Scientist: The binder covers a surface of Perkinsus profilin where the two terminal helices meet strands and loops, mixing aromatic side chains with polar ones.

The target sequence is MSWNDYISHYLLSEGKCYAGALGNSSDYKLFAAQGASSEEEGWAATFSEDFVAEVLVDEVTEQTEKVTINEATTLREAMETGTTSHGLFIGGQKYRIVKYETDFDCAGQEVICLFGALGKKGVCVINTGTMLVMGMYDEELGQTGGNCKSACAAFAEFLLQNM

The starting 68-residue minibinder is SRIDPNTAQSIRFMGKFPMSERQFQFILRYVREGTGDDPEAIAEARRAFDAGDYERQAEVAVEALEAA

Co-folded model of the target and the binder:
Amino acid sequence: MSWNDYISHYLLSEGKCYAGALGNSSDYKLFAAQGASSEEEGWAATFSEDFVAEVLVDEVTEQTEKVTINEATTLREAMETGTTSHGLFIGGQKYRIVKYETDFDCAGQEVICLFGALGKKGVCVINTGTMLVMGMYDEELGQTGGNCKSACAAFAEFLLQNM
Amino acid sequence: SRIDPNTAQSIRFMGKFPMSERQFQFILRYVREGTGDDPEAIAEARRAFDAGDYERQAEVAVEALEAA
Repeated sequence: MSWNDYISHYLLSEGKCYAGALGNSSDYKLFAAQGASSEEEGWAATFSEDFVAEVLVDEVTEQTEKVTINEATTLREAMETGTTSHGLFIGGQKYRIVKYETDFDCAGQEVICLFGALGKKGVCVINTGTMLVMGMYDEELGQTGGNCKSACAAFAEFLLQNM
Repeated sequence: SRIDPNTAQSIRFMGKFPMSERQFQFILRYVREGTGDDPEAIAEARRAFDAGDYERQAEVAVEALEAA
């Protein structure tokens, strides 16, 4: 099976997630992505090239600053610290970090699990120490965060057992 | 400086399963970064990938970064 076949098997089968991705834990860069209909759909959901965003830098004066967003950098901050300087951006969309677990049990190991939300959509990211597993769900498609998290955990367990 | 062991392990693991051309481009980024775009290193990685030796093409990337 290819990497994209594994993403489909663990994350997309039975409609658990609408998109998924895998990344390298050393640099937080995604190297594989898959959507329910195409690979391109997966990349569109999970990745965006660098872009300029306006970030509030002084709440009193309401001053903003133009910042170049590198999504891998925002993901690294989120996964390493549980917070971000300028937001967590995935696929060009800003997600609110709603859960950050450094003691998530996966195959008897403690791994990092992060959950982000954007309205009815959400994202689960698990860092195994070598690979990142990313699953995305949409409640308007009948998907749930719980099923998405369970699918990501199962995939992460498979990766840990095959290292 | 040299890459840490976790980075080497992660890159090697990418080659554990069949990789697409698009995924191979991520291996090439590591090779180019580590060798300063050395055409012989790039060609070796390409030959390994084209031969279906995904573990070898990943190892070329690790060797490139360790030598940098």

Colleague: All the structures and binding effects here come from computation, not measurement. Each candidate is compared with the parent sequence, the best design so far.

Scientist: The binder's Tyr30, on helix 2, hydrogen-bonds to the target's Asn24 and Asp27. Does Tyr30Glu hurt binding?

Colleague: Yes, predicted binding falls sharply. Glu30 loses those bonds and puts a negative charge near Asp27, which probably repels it.

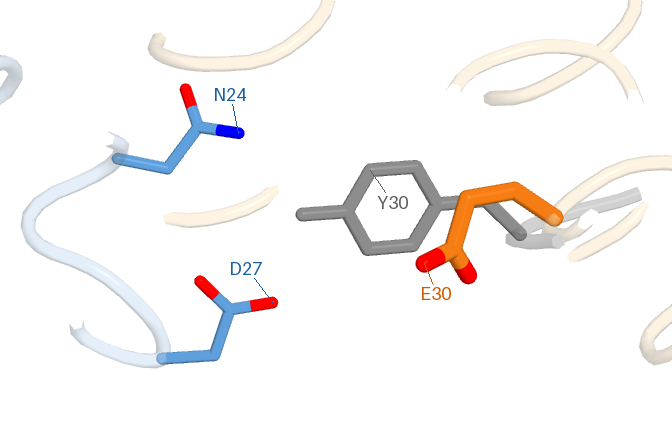
Tyr30Glu by target Asn24 and Asp27, with the old side chain gray, the new one orange and target residues blue. Each close-up shows one of several predicted models, with close polar atoms joined by dashes; only those that persist from model to model count as bonds in the text.

Scientist: Arg22, also on helix 2, lies against the target's Trp43. Does Arg22Gln make the binder less effective?

Colleague: Much less, in the prediction. Gln22 still touches Trp43 and even hydrogen-bonds to it, but may miss arginine's positive charge, which suits an aromatic ring and the target's nearby Glu39.

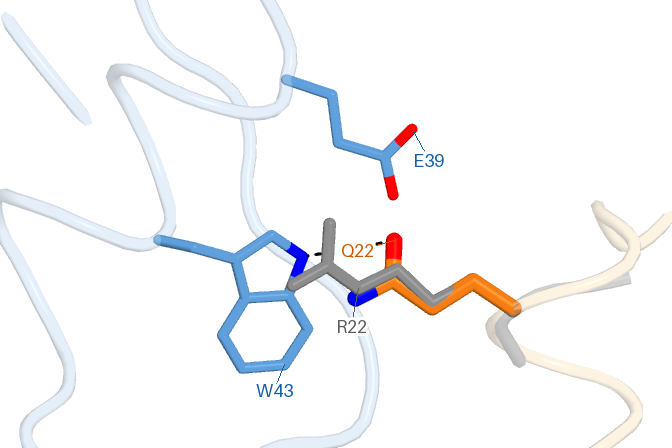
Arg22Gln by target Glu39 and Trp43.

Scientist: Lys16, on helix 1, only grazes the target's Asn162. How does predicted affinity change with Lys16Thr?

Colleague: It falls steeply. Thr16 makes no lasting contact, but losing so faint a touch hardly explains the drop.

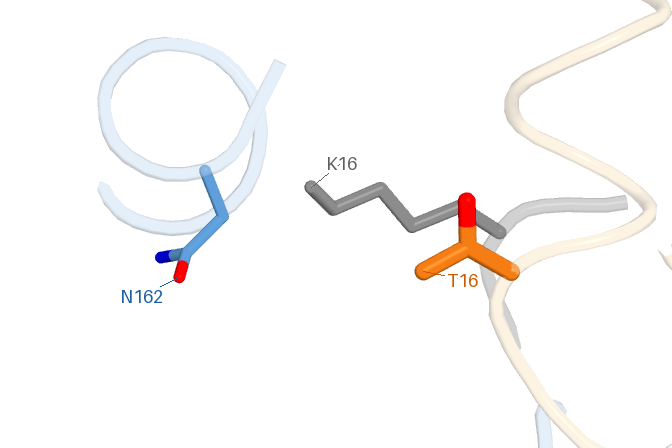
Lys16Thr by target Asn162.

Scientist: Ser10, on helix 1, sits against the target's Thr130 and hydrogen-bonds to its backbone and to Asn24. Does Ser10Gln do anything to binding?

Colleague: Yes, it is predicted to weaken it greatly. Gln10 merely brushes Asn24, Thr130 and Met131, and seems too long to make the hydroxyl's close bonds.

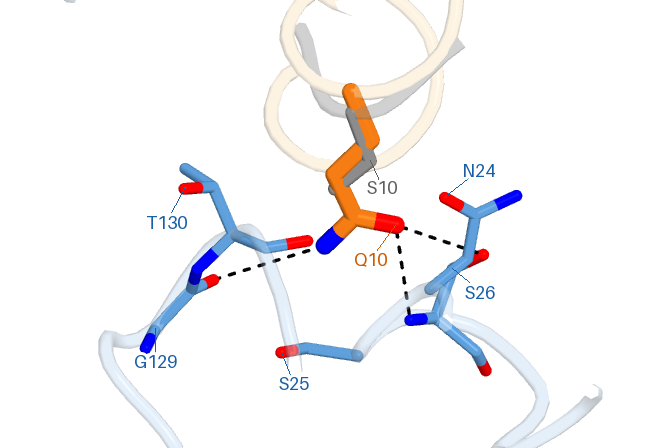
Ser10Gln by target Asn24, Ser26 and Thr130.

Scientist: Phe13, on helix 1, nestles among the target's Trp3, Met131, Leu159, Asn162 and Met163. Does Phe13Trp improve affinity?

Colleague: No, predicted affinity drops a long way. Trp13 loses Trp3 and Leu159, and the binder's Gln23 loses Trp3 and Phe31. The larger ring probably fits poorly and shifts the binder.

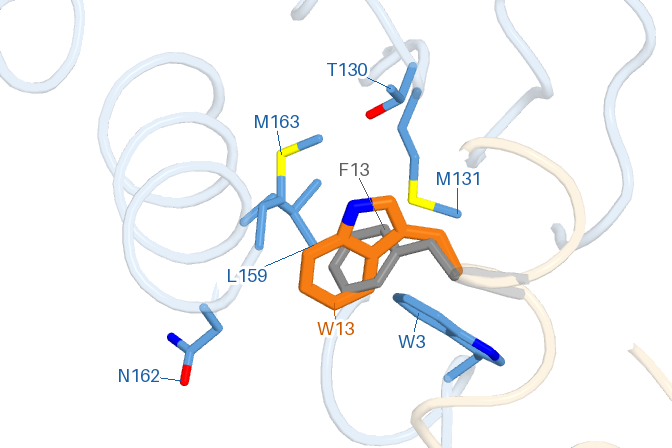
Phe13Trp by target Trp3, Met131, Leu159 and Met163.

Scientist: Take Lys16Glu, Arg22Ile and Tyr30Trp together, changing the residues that meet the target's Asn162, Trp43, and Asn24 and Asp27. Should this candidate keep, gain or lose binding?

Colleague: It is expected to lose a great deal. No reliable binding arrangement emerges, so the blame can't be divided.

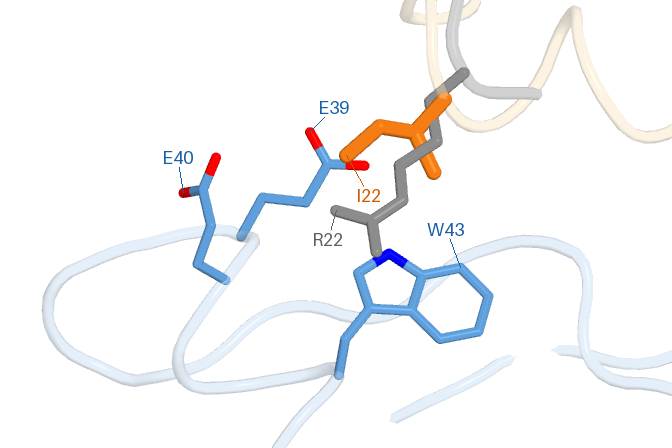
Arg22Ile by target Glu39, Glu40 and Trp43.

Scientist: Does Arg22Val alone, at the contact with the target's Trp43, hurt binding?

Colleague: Yes, badly, as modelled. Val22 touches Glu39 and Trp43, and the binder's Ser20 gains a hydrogen bond to Glu39, but contacts with Trp3, Phe158 and Thr130 are lost elsewhere. Again, a shorter, neutral residue seems a poor substitute.

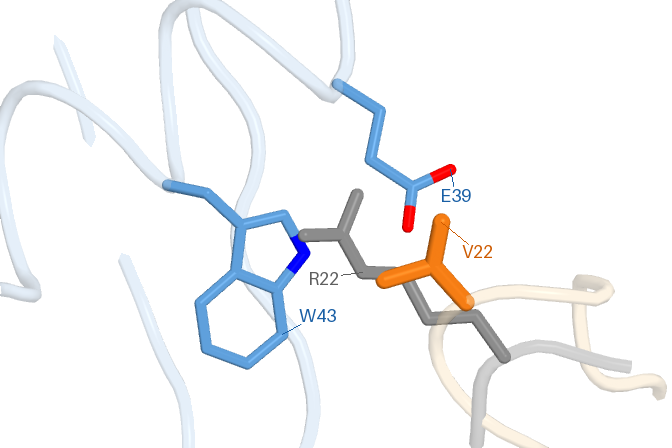
Arg22Val by target Glu39 and Trp43.

Scientist: Ser10 bonds to the target's Asn24 and Thr130. Phe17, in a binder loop, rests on Trp3, Tyr6 and Phe158, and Phe26, on helix 2, on Leu30, Phe31 and Trp43. Do Ser10His, Phe17Leu and Phe26Glu make the binder less effective?

Colleague: Yes, far less, by prediction. His10 touches Asn24 and Phe31 without the hydrogen bonds, Leu17 misses Phe158, and Glu26 holds no steady contact. A charge likely suits that greasy patch poorly, though any of these mutations could contribute.

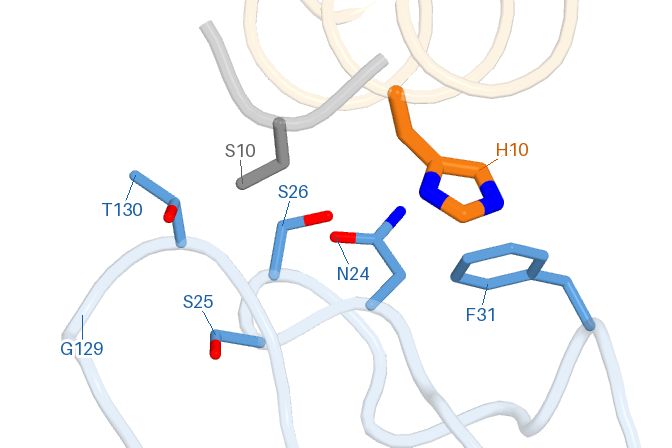
Ser10His by target Asn24, Phe31 and Thr130.

Scientist: Gln23, on helix 2, hydrogen-bonds to the target's Asn4 and touches Trp3, Phe31 and Ala32. What happens with Gln23Arg plus Phe13Ala and Phe26Ala, at the rings contacting Met131 and Phe31?

Colleague: Predicted affinity plunges, and the binder's placement is uncertain. Removing both rings plausibly strips away too much hydrophobic contact, but Arg23 may also matter.

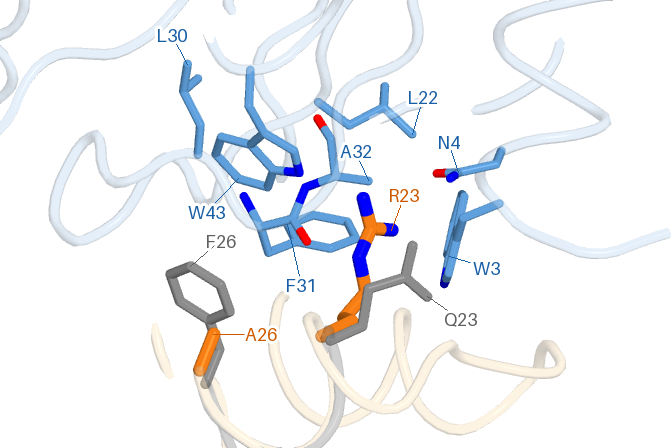
Gln23Arg and Phe26Ala, laid onto the earlier design's pose, by target Trp3, Asn4, Phe31 and Trp43.

Scientist: Do Ser10Arg, Gln23Ile and Phe26Leu, where the binder meets the target's Thr130, Asn4 and Phe31, affect binding?

Colleague: Yes, computed binding is far weaker, with no dependable pose. Crowding by Arg10 and the inability of Ile23 to bond to Asn4 are both possible causes.

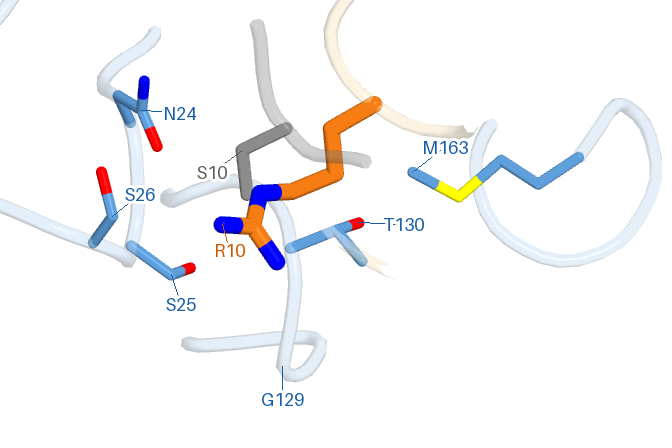
Ser10Arg by target Asn24, Thr130 and Met163.

Scientist: Does Phe26Met alone, replacing the ring against the target's Leu30, Phe31 and Trp43, improve affinity?

Colleague: Yes, predicted affinity improves, and this becomes the parent sequence. Met26 lies against Lys29 and Phe31, while the binder's Phe13 gains Thr130. A flexible hydrophobic chain may let the helices settle better, though contacts are also lost, so the reason is unclear.

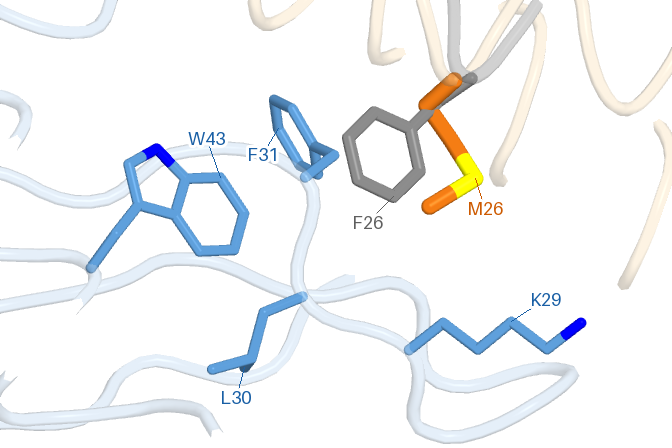
Phe26Met by target Lys29, Leu30, Phe31 and Trp43.

Scientist: In this parent, Ser10 bonds to the backbone of the target's Thr130, Met26 touches Lys29 and Phe31, and Leu65, on helix 4, has no steady target contact. With Ser10Thr, Met26Phe and Leu65Met, is binding kept, gained or lost?

Colleague: It is predicted to be kept at about the same level, so the parent stays. Thr10 retains the backbone bond, bonds to Asn24 and touches Met131. Phe26 adds Leu30, and Met65 stays off the target. Gains and losses may cancel.

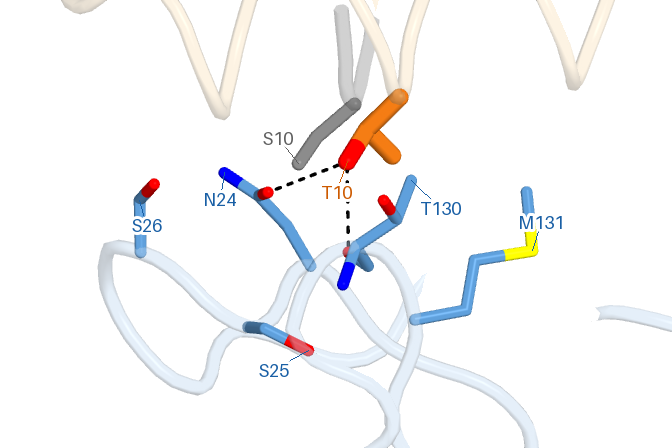
Ser10Thr by target Asn24, Thr130 and Met131.

Scientist: Ser10 holds the target's Thr130, Phe13 fills the hollow around Met131, and Gln23 bonds to Asn4. Do Ser10Ala, Phe13Leu and Gln23Met hurt binding?

Colleague: Yes, predicted binding is weaker. Ala10 hardly reaches the target, Leu13 touches only Met131 and Met163, and Met23 rests on Trp3 and Phe31. The lost hydrogen bonds may be responsible, but no mutation is isolated.

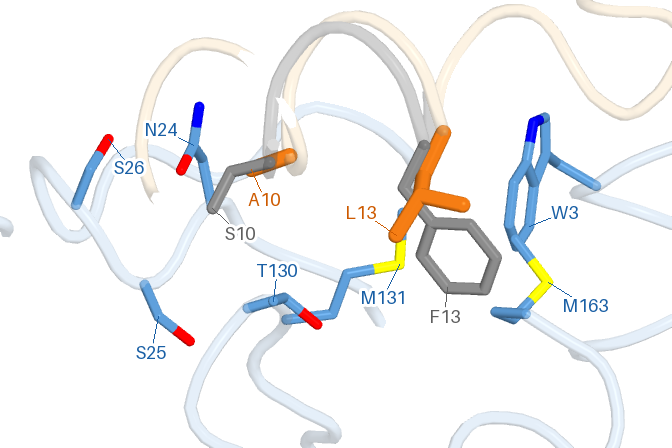
Phe13Leu and Ser10Ala by target Trp3, Asn24, Thr130 and Met131.

Scientist: Does Ser10Asn alone, at that bond to the target's Thr130, make the binder less effective?

Colleague: Yes, far less in the prediction, and no trustworthy pose is found. Polarity apparently isn't enough, since both amides fare poorly here.

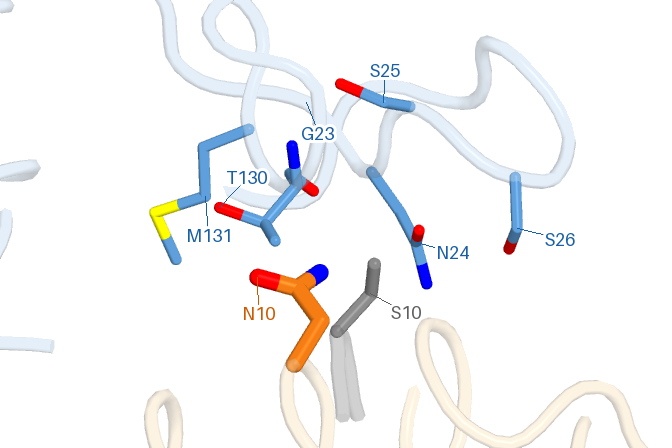
Ser10Asn by target Asn24, Thr130 and Met131.

Scientist: Ser10 bonds to the target's Thr130, Lys16 skims Asn162, and Arg22 now touches Glu39 as well as Trp43. What do Ser10Ile, Lys16Ile and Arg22Lys do?

Colleague: Predicted affinity falls heavily. Ile10 touches Asn24, Phe31 and Met131 but cannot make the hydroxyl's bond. Ile16 has no lasting contact, and Lys22 keeps only Trp43. Each loss could contribute.

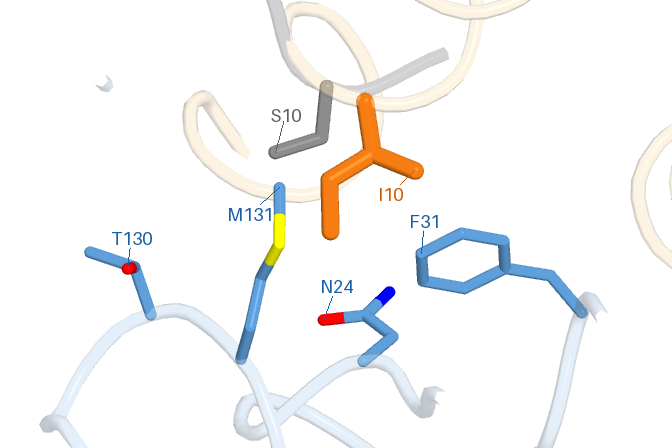
Ser10Ile, with the old binder laid onto the new pose, by target Asn24, Phe31, Thr130 and Met131.

Scientist: Do Phe13Val, Arg22Leu and Tyr30Gln, at the contacts with the target's Met131, Trp43 and Asp27, change binding?

Colleague: Yes, they are predicted to weaken it severely, leaving the pose in doubt. All shorten interface side chains, perhaps leaving gaps.

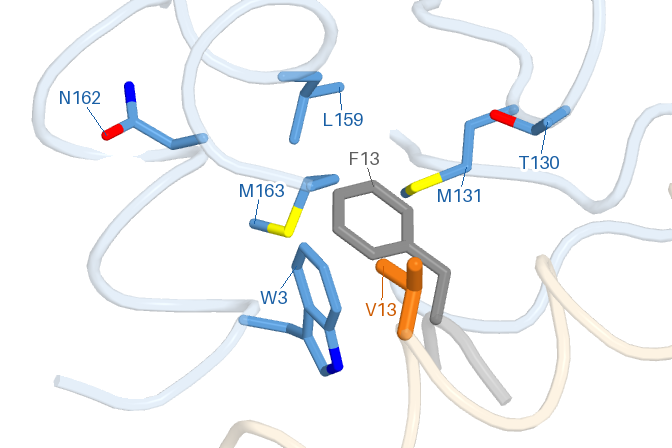
Phe13Val by target Trp3, Met131, Leu159 and Met163.

Scientist: On helix 1, Thr7 touches the target's Ser26, Met14 rests on Phe31 and bonds to Trp3 through its backbone, and Lys16 skims Asn162. Do Thr7Leu, Met14Glu and Lys16Leu improve affinity?

Colleague: No, predicted affinity drops sharply, without a credible pose. Burying Glu14's charge beside Phe31 could be costly, though the other mutations may share the blame.

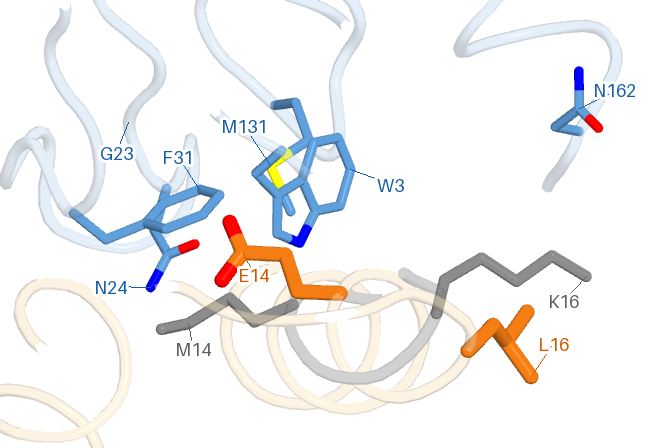
Met14Glu and Lys16Leu, laid onto the earlier design's pose, by target Trp3, Phe31, Met131 and Asn162.

Scientist: Ser10 bonds to the target's Thr130, Phe13 sits between Trp3 and Met163, and Met26 touches Lys29 and Phe31. Should Ser10Thr, Phe13Leu and Met26Phe keep, gain or lose binding?

Colleague: They are expected to gain binding, giving a new parent sequence. Thr10 bonds to Asn24 and the Thr130 backbone, Leu13 touches Trp3, Met131 and Asn162, and Phe26 spans Asn24, Lys29, Leu30 and Phe31. The binder's Asp4 and Thr7 gain hydrogen bonds to Ser26 and Asn24. Smaller Leu13 may help Thr10 settle, but the earlier Thr10 candidate also carried Leu65Met, so leucine's part isn't isolated.

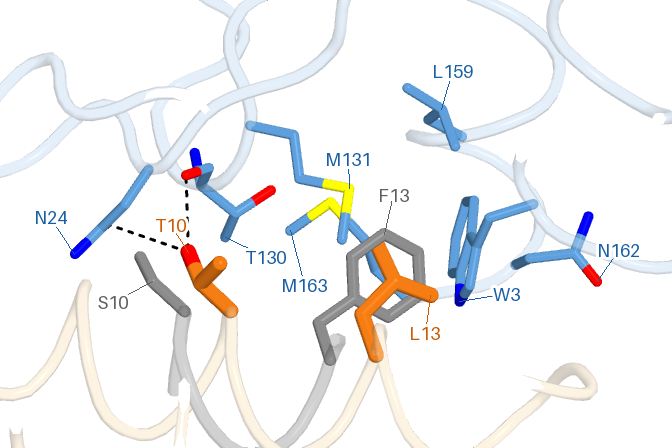
Phe13Leu and Ser10Thr by target Trp3, Asn24, Thr130 and Met131.

Scientist: Thr7 now hydrogen-bonds to the target's Asn24. Does Thr7Tyr hurt binding?

Colleague: Yes, predicted binding falls steeply and the pose becomes unreliable. The ring is probably too bulky to put its hydroxyl where threonine's sat.

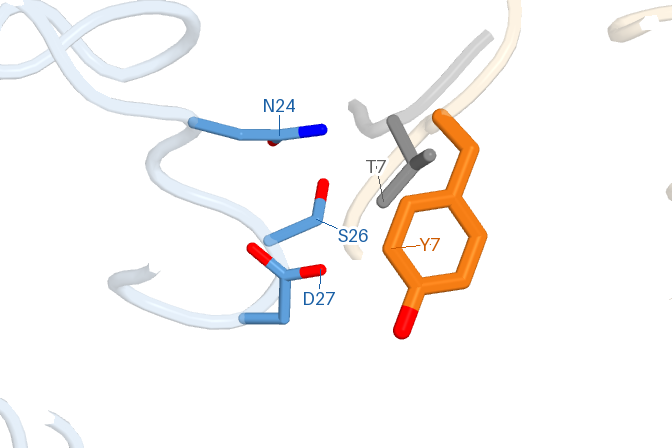
Thr7Tyr by target Asn24, Ser26 and Asp27.

Scientist: Which design is best overall?

Colleague: The one carrying Ser10Thr and Phe13Leu, with position 26 back to phenylalanine. It is predicted to bind better than the start, with a confidently modelled interface.

Its sequence is SRIDPNTAQTIRLMGKFPMSERQFQFILRYVREGTGDDPEAIAEARRAFDAGDYERQAEVAVEALEAA

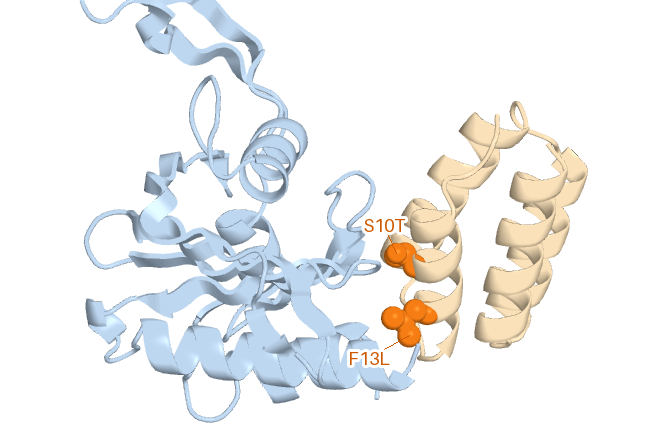
The final complex, with the target pale blue, the binder pale orange and side chains that differ from the start as orange spheres.

Scientist: What does this target want from a binder?

Colleague: The predictions favor a hydrophobic center over the target's Trp3, Phe31 and Met131, supplied by the binder's Leu13 or Phe13, Met14, Phe17, and Phe26 or Met26. Beside it they favor small hydroxyl side chains at binder positions 7 and 10, facing Asn24 and the Thr130 backbone. In the best design, Tyr30 bonds to Asn24 and Asp27, Gln23 to Asn4, and Lys16 to the Asn162 backbone, while Arg22 lies on Trp43 and forms a salt bridge with Glu39.

They disfavor a bulky ring at binder position 7, amides at 10, tryptophan at 13, threonine at 16, shorter neutral residues at 22 and a negative charge facing the target's Asp27. Acidic residues in the hydrophobic center also look unfavorable, though that evidence comes only from combined mutations.